The starting design was a 120-residue nanobody, modelled against a YCII-related domain-containing protein from Actinomycetes. Its CDR2 lay along a target helix, while CDR3 reached from that helix to the neighbouring strand.

Target sequence: MKYVLLFVDTEQFAADLEAMSPADRDRAFERVDAWMAEHAGVIRGGSKLQGPHTATTVRLDAPEPIVTDGPFVEGKEVVSGYLEVDVADLDEALRMVRGWPGCPVVEIRPLES

Starting nanobody: QVQLVESGGGLVQAGGSLRLSCAASGFLGGMKAMAWYRQAPGKQRELVAAITSSGRTAYADFVKGRFTISRGNAKNTVYLQMNSLSVEDTAVYYCATAYNLQWIYNPPYWGQGTQVTVSS

The two are predicted to dock like this:
Amino acid sequence: MKYVLLFVDTEQFAADLEAMSPADRDRAFERVDAWMAEHAGVIRGGSKLQGPHTATTVRLDAPEPIVTDGPFVEGKEVVSGYLEVDVADLDEALRMVRGWPGCPVVEIRPLES
Amino acid sequence: QVQLVESGGGLVQAGGSLRLSCAASGFLGGMKAMAWYRQAPGKQRELVAAITSSGRTAYADFVKGRFTISRGNAKNTVYLQMNSLSVEDTAVYYCATAYNLQWIYNPPYWGQGTQVTVSS
Repeated sequence: MKYVLLFVDTEQFAADLEAMSPADRDRAFERVDAWMAEHAGVIRGGSKLQGPHTATTVRLDAPEPIVTDGPFVEGKEVVSGYLEVDVADLDEALRMVRGWPGCPVVEIRPLES
Repeated sequence: QVQLVESGGGLVQAGGSLRLSCAASGFLGGMKAMAWYRQAPGKQRELVAAITSSGRTAYADFVKGRFTISRGNAKNTVYLQMNSLSVEDTAVYYCATAYNLQWIYNPPYWGQGTQVTVSS
């Protein structure tokens, strides 16, 4: 079964990461790389996203399109990346995510098939 | 500004072996991961293996121990030793580079590819 993992940054997590020394930041990123390598067999794709200030939102539910700078929801929790994974079931996805050493929130969403 | 040059592709019998090489040149800008991808006709490009500058490796599930990614003594060179090849391994193999494994699934730089053909 295929799922998308949506990685969600909080304001506190972003602030903590920015406040880290270069050495502590390198160690944090190495733990994420270790997790990526451990699960490489089931990962099918993904990417990191730039910050929400780089987003452009287009609303198409009016007679003329409305284009605004910024994300579609201005909130304190921000999607910062995603992975597509192919695992047996949700229980396997949950076990995989429990080991995630990065941001504090991960949404697991099954793909339409 | 980054150039990746693959070599070592060719025709091989099923059960055989090939060793692919990739040399990266140009301004690498802190790129710490290199990878092999492949694309079979009519299929999407898929990760085969990746390696970081610290020596951490990652493999796609279909590799099942048959392939080994390694770094050369020369900086910015990566190899893929492919053993026990089957017809399903026939593809164009691409080298790619990224800042780390977090970016390896959307790498900014790719090579031109080298053809691997496995005959039955």

Numbering runs sequentially along each chain, not by an antibody scheme. On the helix, binder R56 formed a salt bridge with target E30, binder A58 rested on target A37, and binder N100, L101 and Q102 gathered around target D33. Further along, the binder's framework residue D61 met target G41, and binder W103, Y105 and N106 covered the target stretch from I43 to K48. Every structure here, like every gain, loss or lack of effect, was estimated by computation rather than measured. Each mutant was made from, and compared with, the working design, meaning the best one up to that point.

The first mutant carried N106Y, replacing a CDR3 asparagine that hydrogen-bonded to target S47. It came out far behind the starting design in the prediction and could not be placed reliably on the target. The bulky ring may not have fitted where a short amide met the strand.

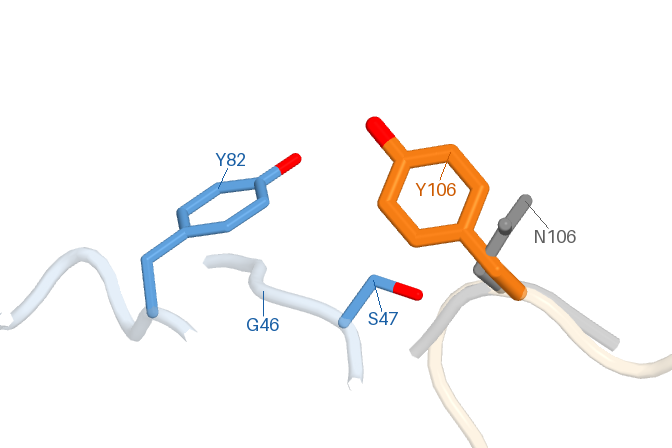
N106Y is shown near target G46, S47 and Y82, with the old side chain gray, the new one orange and target residues blue. The close-ups each come from a single predicted structure, whose polar contacts are dashed; the description keeps to bonds found in a majority of the models.

A58Q changed the CDR2 alanine that sat against target A37. This was predicted to be very harmful, and the binding mode became uncertain. Two alanines in contact imply a close approach, probably too close for glutamine.

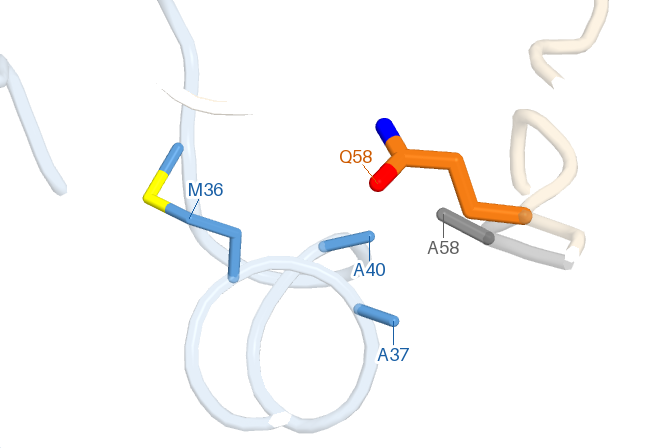
A58Q appears beside target M36, A37 and A40.

R56H and L101S were made together. Besides its salt bridge, the arginine lay across target D33, A34 and A37, while the leucine touched D33 and A37 and hydrogen-bonded to D33 through its backbone. The pair underperformed badly in silico, leaving no dependable model of the complex. Lost packing along the helix was a plausible cause, though the two effects could not be separated.

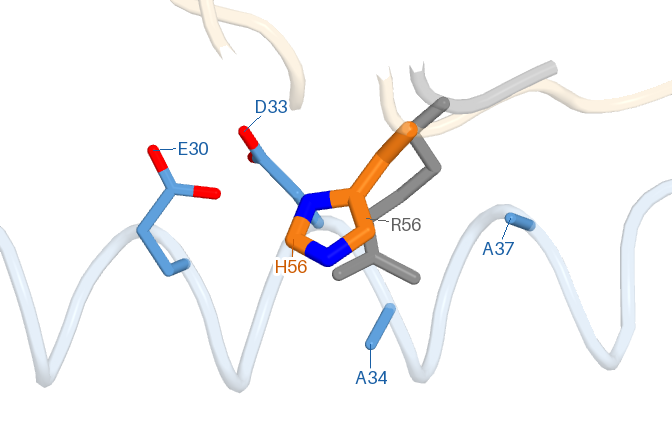
R56H is drawn with target E30, D33, A34 and A37.

Y105F removed the hydroxyl from a CDR3 tyrosine lying against target M36, I43, G45 and G46. The mutant was inferior by the score, and its position on the target was unresolved. Since the ring was retained, the hydroxyl seemed to matter, although no hydrogen bond had been identified to explain why.

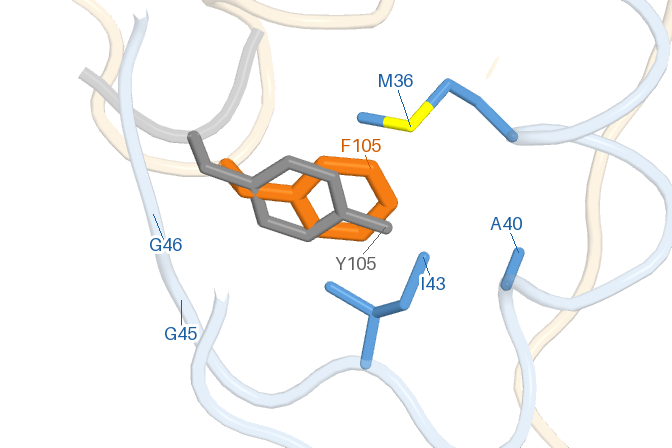
Y105F is shown among target M36, A40, I43, G45 and G46.

S54D and Y59N altered two peripheral CDR2 residues, the serine grazing target E30 and the tyrosine grazing target A40 and G41. Together they were expected to reduce affinity sharply. No trustworthy complex emerged. An aspartate might have been repelled by E30, or the tyrosine might have supported the nanobody's own structure, but neither change was tested alone.

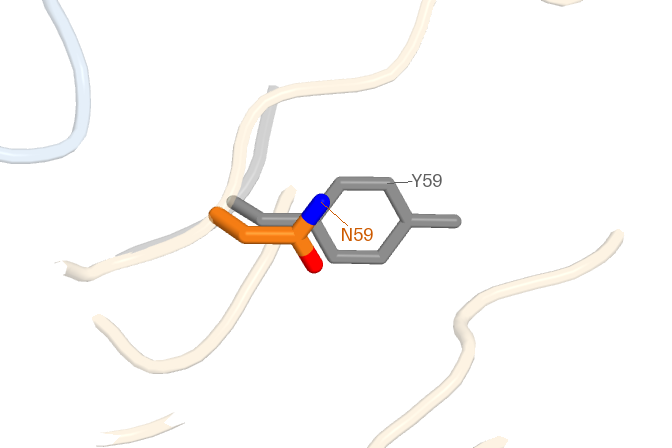
Y59N is shown with no target residue close enough to draw.

T52H replaced a CDR2 threonine in faint contact with target D33. The prediction put this mutant far behind and did not settle on a docking geometry. An imidazole may have needed more room than was available beside the helix.

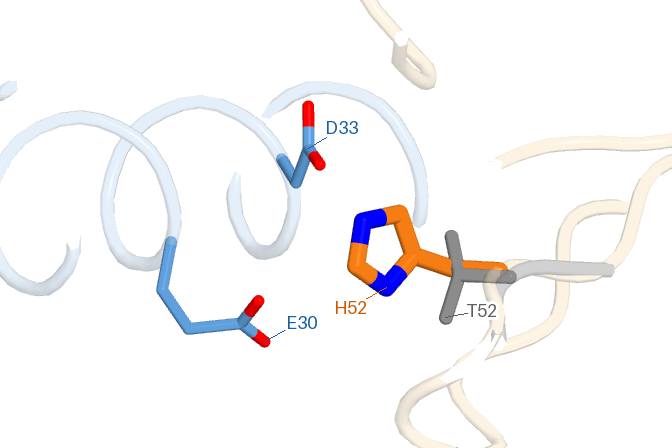
T52H is laid onto the earlier design's pose, beside target E30 and D33.

Another mutant combined A58T, at the alanine facing target A37, with Y105F, at the tyrosine over target M36, I43, G45 and G46. It was greatly inferior by the score and had no well-defined placement. The drop exceeded that for Y105F alone, suggesting that threonine, like glutamine, was too large for position 58.

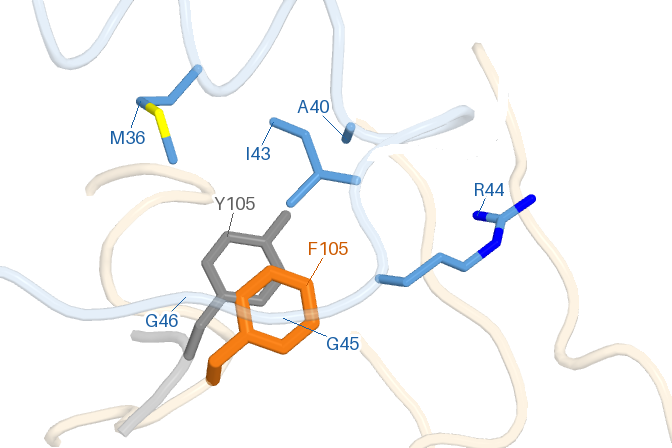
Y105F appears with target M36, A40, I43, R44, G45 and G46.

L101N exchanged the leucine against target D33 and A37 for a polar residue of similar size. The change was predicted to be severely harmful, and new contacts could not be assigned. Asparagine could in principle have kept the backbone hydrogen bond, so the loss of nonpolar surface was the likelier problem.

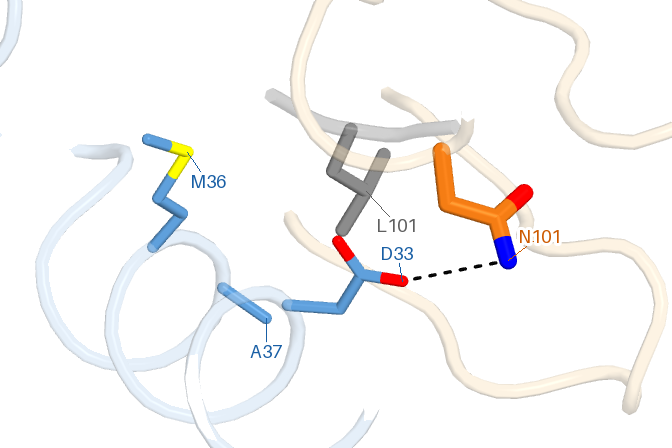
L101N is drawn next to target D33, M36 and A37.

W103L and Y105K replaced two CDR3 aromatics, the tryptophan leaning on target K48 and the tyrosine covering the patch around target M36 and I43. This mutant underperformed by a wide margin in silico, with no credible bound arrangement. A charge on that largely nonpolar patch could have been costly, though the leucine's share was unknown.

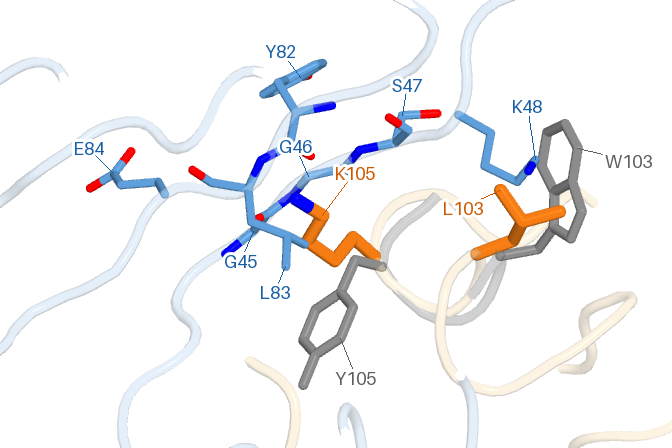
Y105K and W103L are laid onto the earlier design's pose, with target G45, G46, S47, K48, Y82, L83 and E84.

Y59L and Y105N changed two tyrosines, one at the fringe near target A40 and G41, the other on the target's M36 and I43 patch. A large reduction in affinity was expected, and the nanobody's placement was again doubtful. Asparagine probably could not cover the surface that a ring had, although the change at 59 may also have contributed.

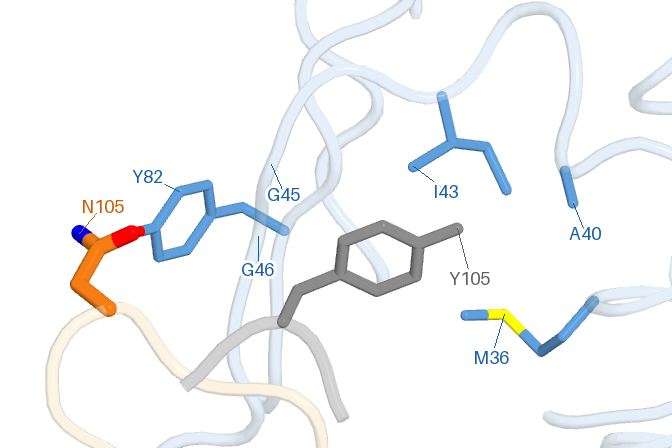
Y105N is laid onto the earlier design's pose, near target M36, A40, I43, G45, G46 and Y82.

R56I, still made on the starting sequence, replaced the arginine that paired with target E30 and lay over D33, A34 and A37. It came out ahead in the prediction and became the working design. The isoleucine kept contact with target D33 and A34 but gave up the salt bridge. Elsewhere, binder K32 gained a salt bridge to target D26, while the hydrogen bonds from the binder's Q102 backbone to target D33 and from binder N106 to target S47 disappeared. A compact hydrophobic side chain may have let the nanobody settle differently on the helix.

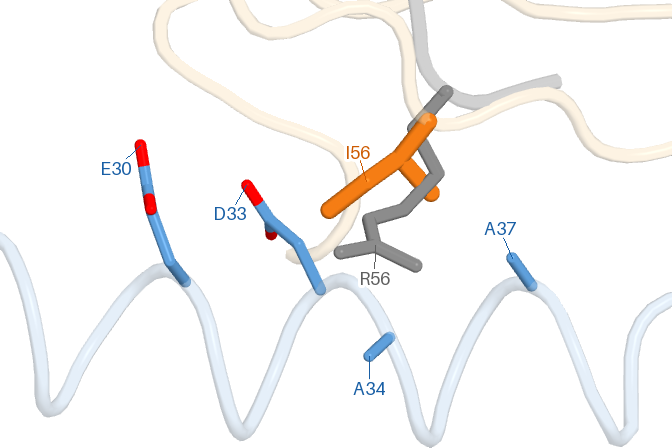
R56I is shown against target E30, D33, A34 and A37.

On that background, Q102W replaced a CDR3 glutamine whose remaining contact was target V32. The mutant was inferior by the score and was set aside. Yet the tryptophan reached target F7, V32, M36, S47, K48, G81, L83 and W100, and hydrogen-bonded to the S47 backbone. These contacts in a largely hydrophobic pocket did not explain the decline; strain within the loop was one possibility.

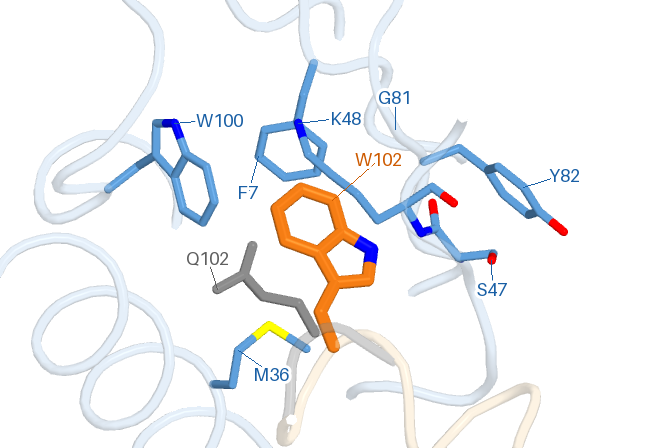
Q102W is drawn among target F7, M36, S47, K48, G81, Y82 and W100.

Q102W was then paired with W103S, changing both the glutamine on target V32 and the tryptophan on target K48. This mutant outperformed the working design in silico, so both changes were carried forward with R56I. W102 nestled among target F7, M36, S47, K48, G81, Y82, L83 and W100, with hydrogen bonds to the backbones of S47 and Y82, while S103 only brushed K48. The serine was the sole difference from the preceding mutant, so a small neighbour probably allowed W102 to seat properly. W103S was not tested without Q102W.

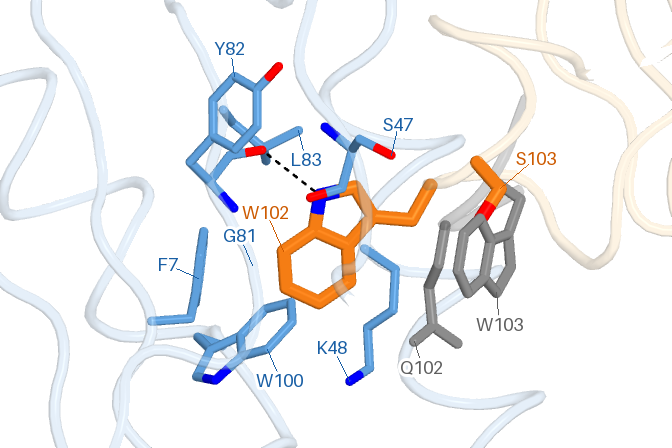
Q102W and W103S appear with target F7, S47, K48, G81, Y82, L83 and W100.

W102F and N106L changed the pocket tryptophan and an asparagine that by then only skimmed target G46 and S47. The combination was predicted to be harmful. Phenylalanine kept most of the pocket contacts but lost target G81 and both hydrogen bonds, and the leucine made only glancing contact with target G46, S47 and Y82. The missing hydrogen bonds were a reasonable suspect, though the leucine could not be cleared.

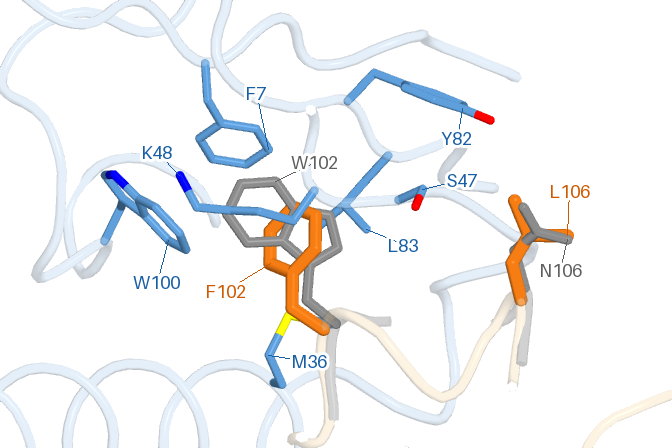
W102F and N106L are shown with target F7, M36, S47, K48, Y82, L83 and W100.

G30R and S103Q replaced a CDR1 glycine with no lasting target contact and the serine beside target K48. The mutant fell far behind in the prediction. Neither new side chain engaged the target consistently, and binder W102 lost its packing against target Y82. The damage was presumably indirect: glutamine may have disturbed the adjacent tryptophan, or CDR1 may have needed glycine's flexibility.

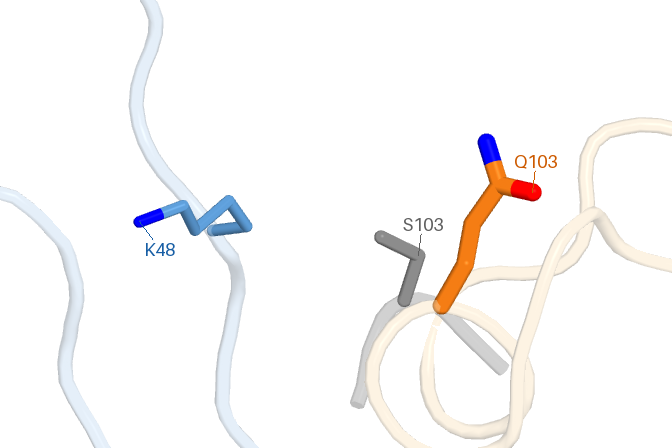
S103Q is drawn beside target K48.

N100R replaced a binder asparagine in marginal contact with target D33. It was predicted to be harmless but no improvement, and was not kept. The arginine formed salt bridges with target D26 and D33 and lay against F29 and D33. The cost of desolvating those charges and ordering a long side chain may have cancelled the attraction.

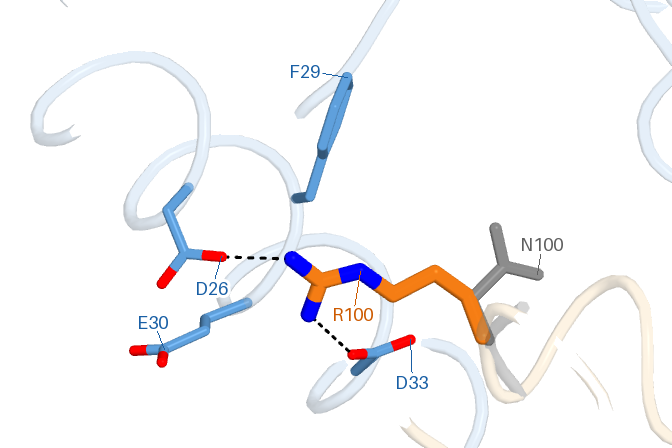
N100R appears with target D26, F29, E30 and D33.

W102L put an aliphatic residue in place of the tryptophan that spanned the pocket and bonded to the target backbone. It was expected to reduce affinity. Leucine still touched target M36, S47, K48 and L83, but lost F7, G81, Y82, W100 and the hydrogen bonds, suggesting that hydrophobicity alone was not enough.

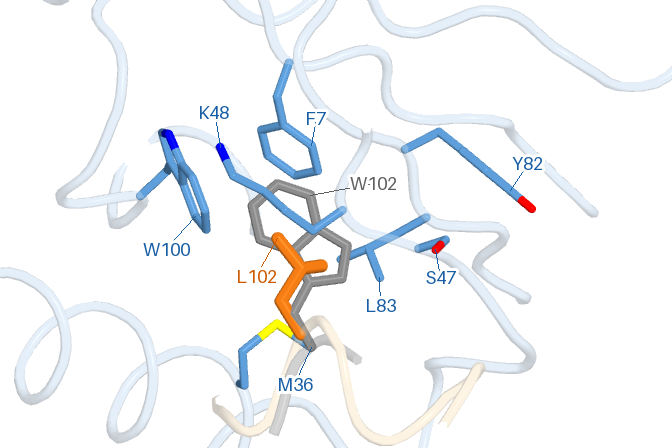
W102L is shown among target F7, M36, S47, K48, Y82, L83 and W100.

W102P exchanged the same pocket-filling tryptophan for proline. This mutant underperformed the working design in silico. Proline reached only target V32 and M36, and although binder N106 gained a hydrogen bond to the backbone of target G46, that apparently did not make up for the vacated pocket.

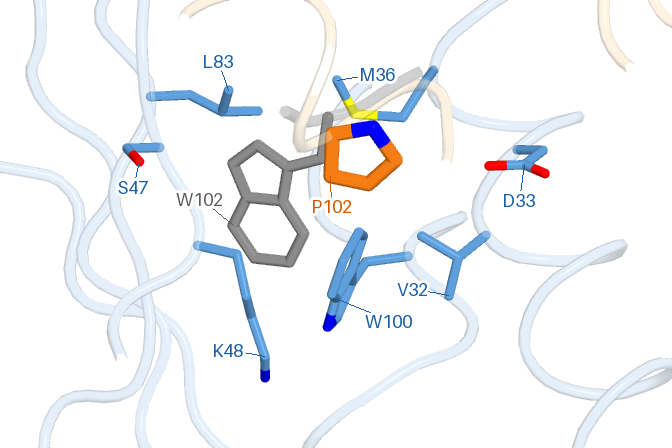
W102P is drawn with target V32, D33, M36, S47, K48, L83 and W100.

N106H altered the asparagine lying loosely by target G46 and S47. It came out about level in the prediction, so the working design stood. Histidine hydrogen-bonded to the G46 backbone and rested against S47, but contacts at this edge may have been worth little more than the water they displaced.

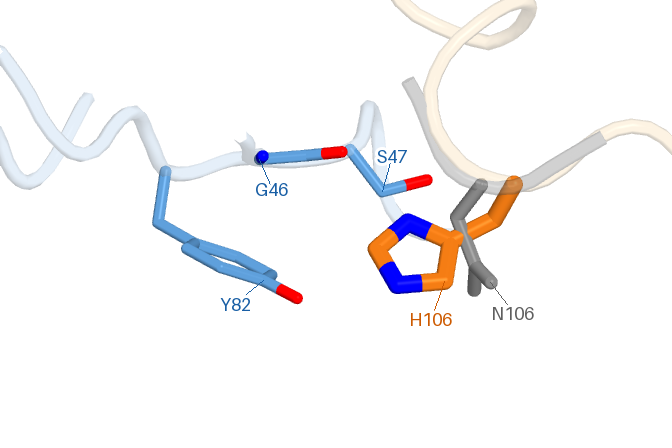
N106H appears beside target G46, S47 and Y82.

The best design overall carried R56I, Q102W and W103S. It was far superior to the start by the score, and its interface was predicted with confidence.

Final nanobody: QVQLVESGGGLVQAGGSLRLSCAASGFLGGMKAMAWYRQAPGKQRELVAAITSSGITAYADFVKGRFTISRGNAKNTVYLQMNSLSVEDTAVYYCATAYNLWSIYNPPYWGQGTQVTVSS

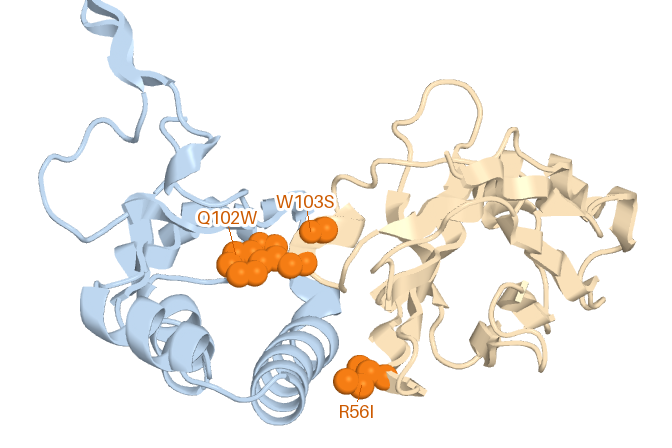
The whole final complex is shown with the target pale blue, the binder pale orange and the side chains that differ from the start as orange spheres.

Against this target, the predictions favoured a binder that combined close packing on the helix with an aromatic anchor in the pocket lined by target F7, M36, Y82, L83 and W100. The preferred anchor was tryptophan at binder position 102, offering both bulk and hydrogen bonding, and it paid off only with the small serine beside it at 103. Along target D33 to A37, the binder did best with hydrophobic isoleucine at 56 and leucine at 101, and with small residues, threonine at 52 and alanine at 58. Tyrosine, hydroxyl included, was favoured at 105 over target M36, I43 and G45. Binder K32, paired with target D26, and binder D61, against target G41, completed the interface.

The predictions argued against enlarging binder positions 52 or 58, making 101 polar, replacing Y105, shrinking W102 or giving it a bulky neighbour at 103. Position 106 tolerated histidine in the final background, whereas tyrosine there was strongly disfavoured in the starting one. Extra salt bridges from position 100 or a hydrogen bond from 106 brought no predicted gain, so a snug fit on the helix and in the pocket appeared to count for more than added polar contacts at the rim.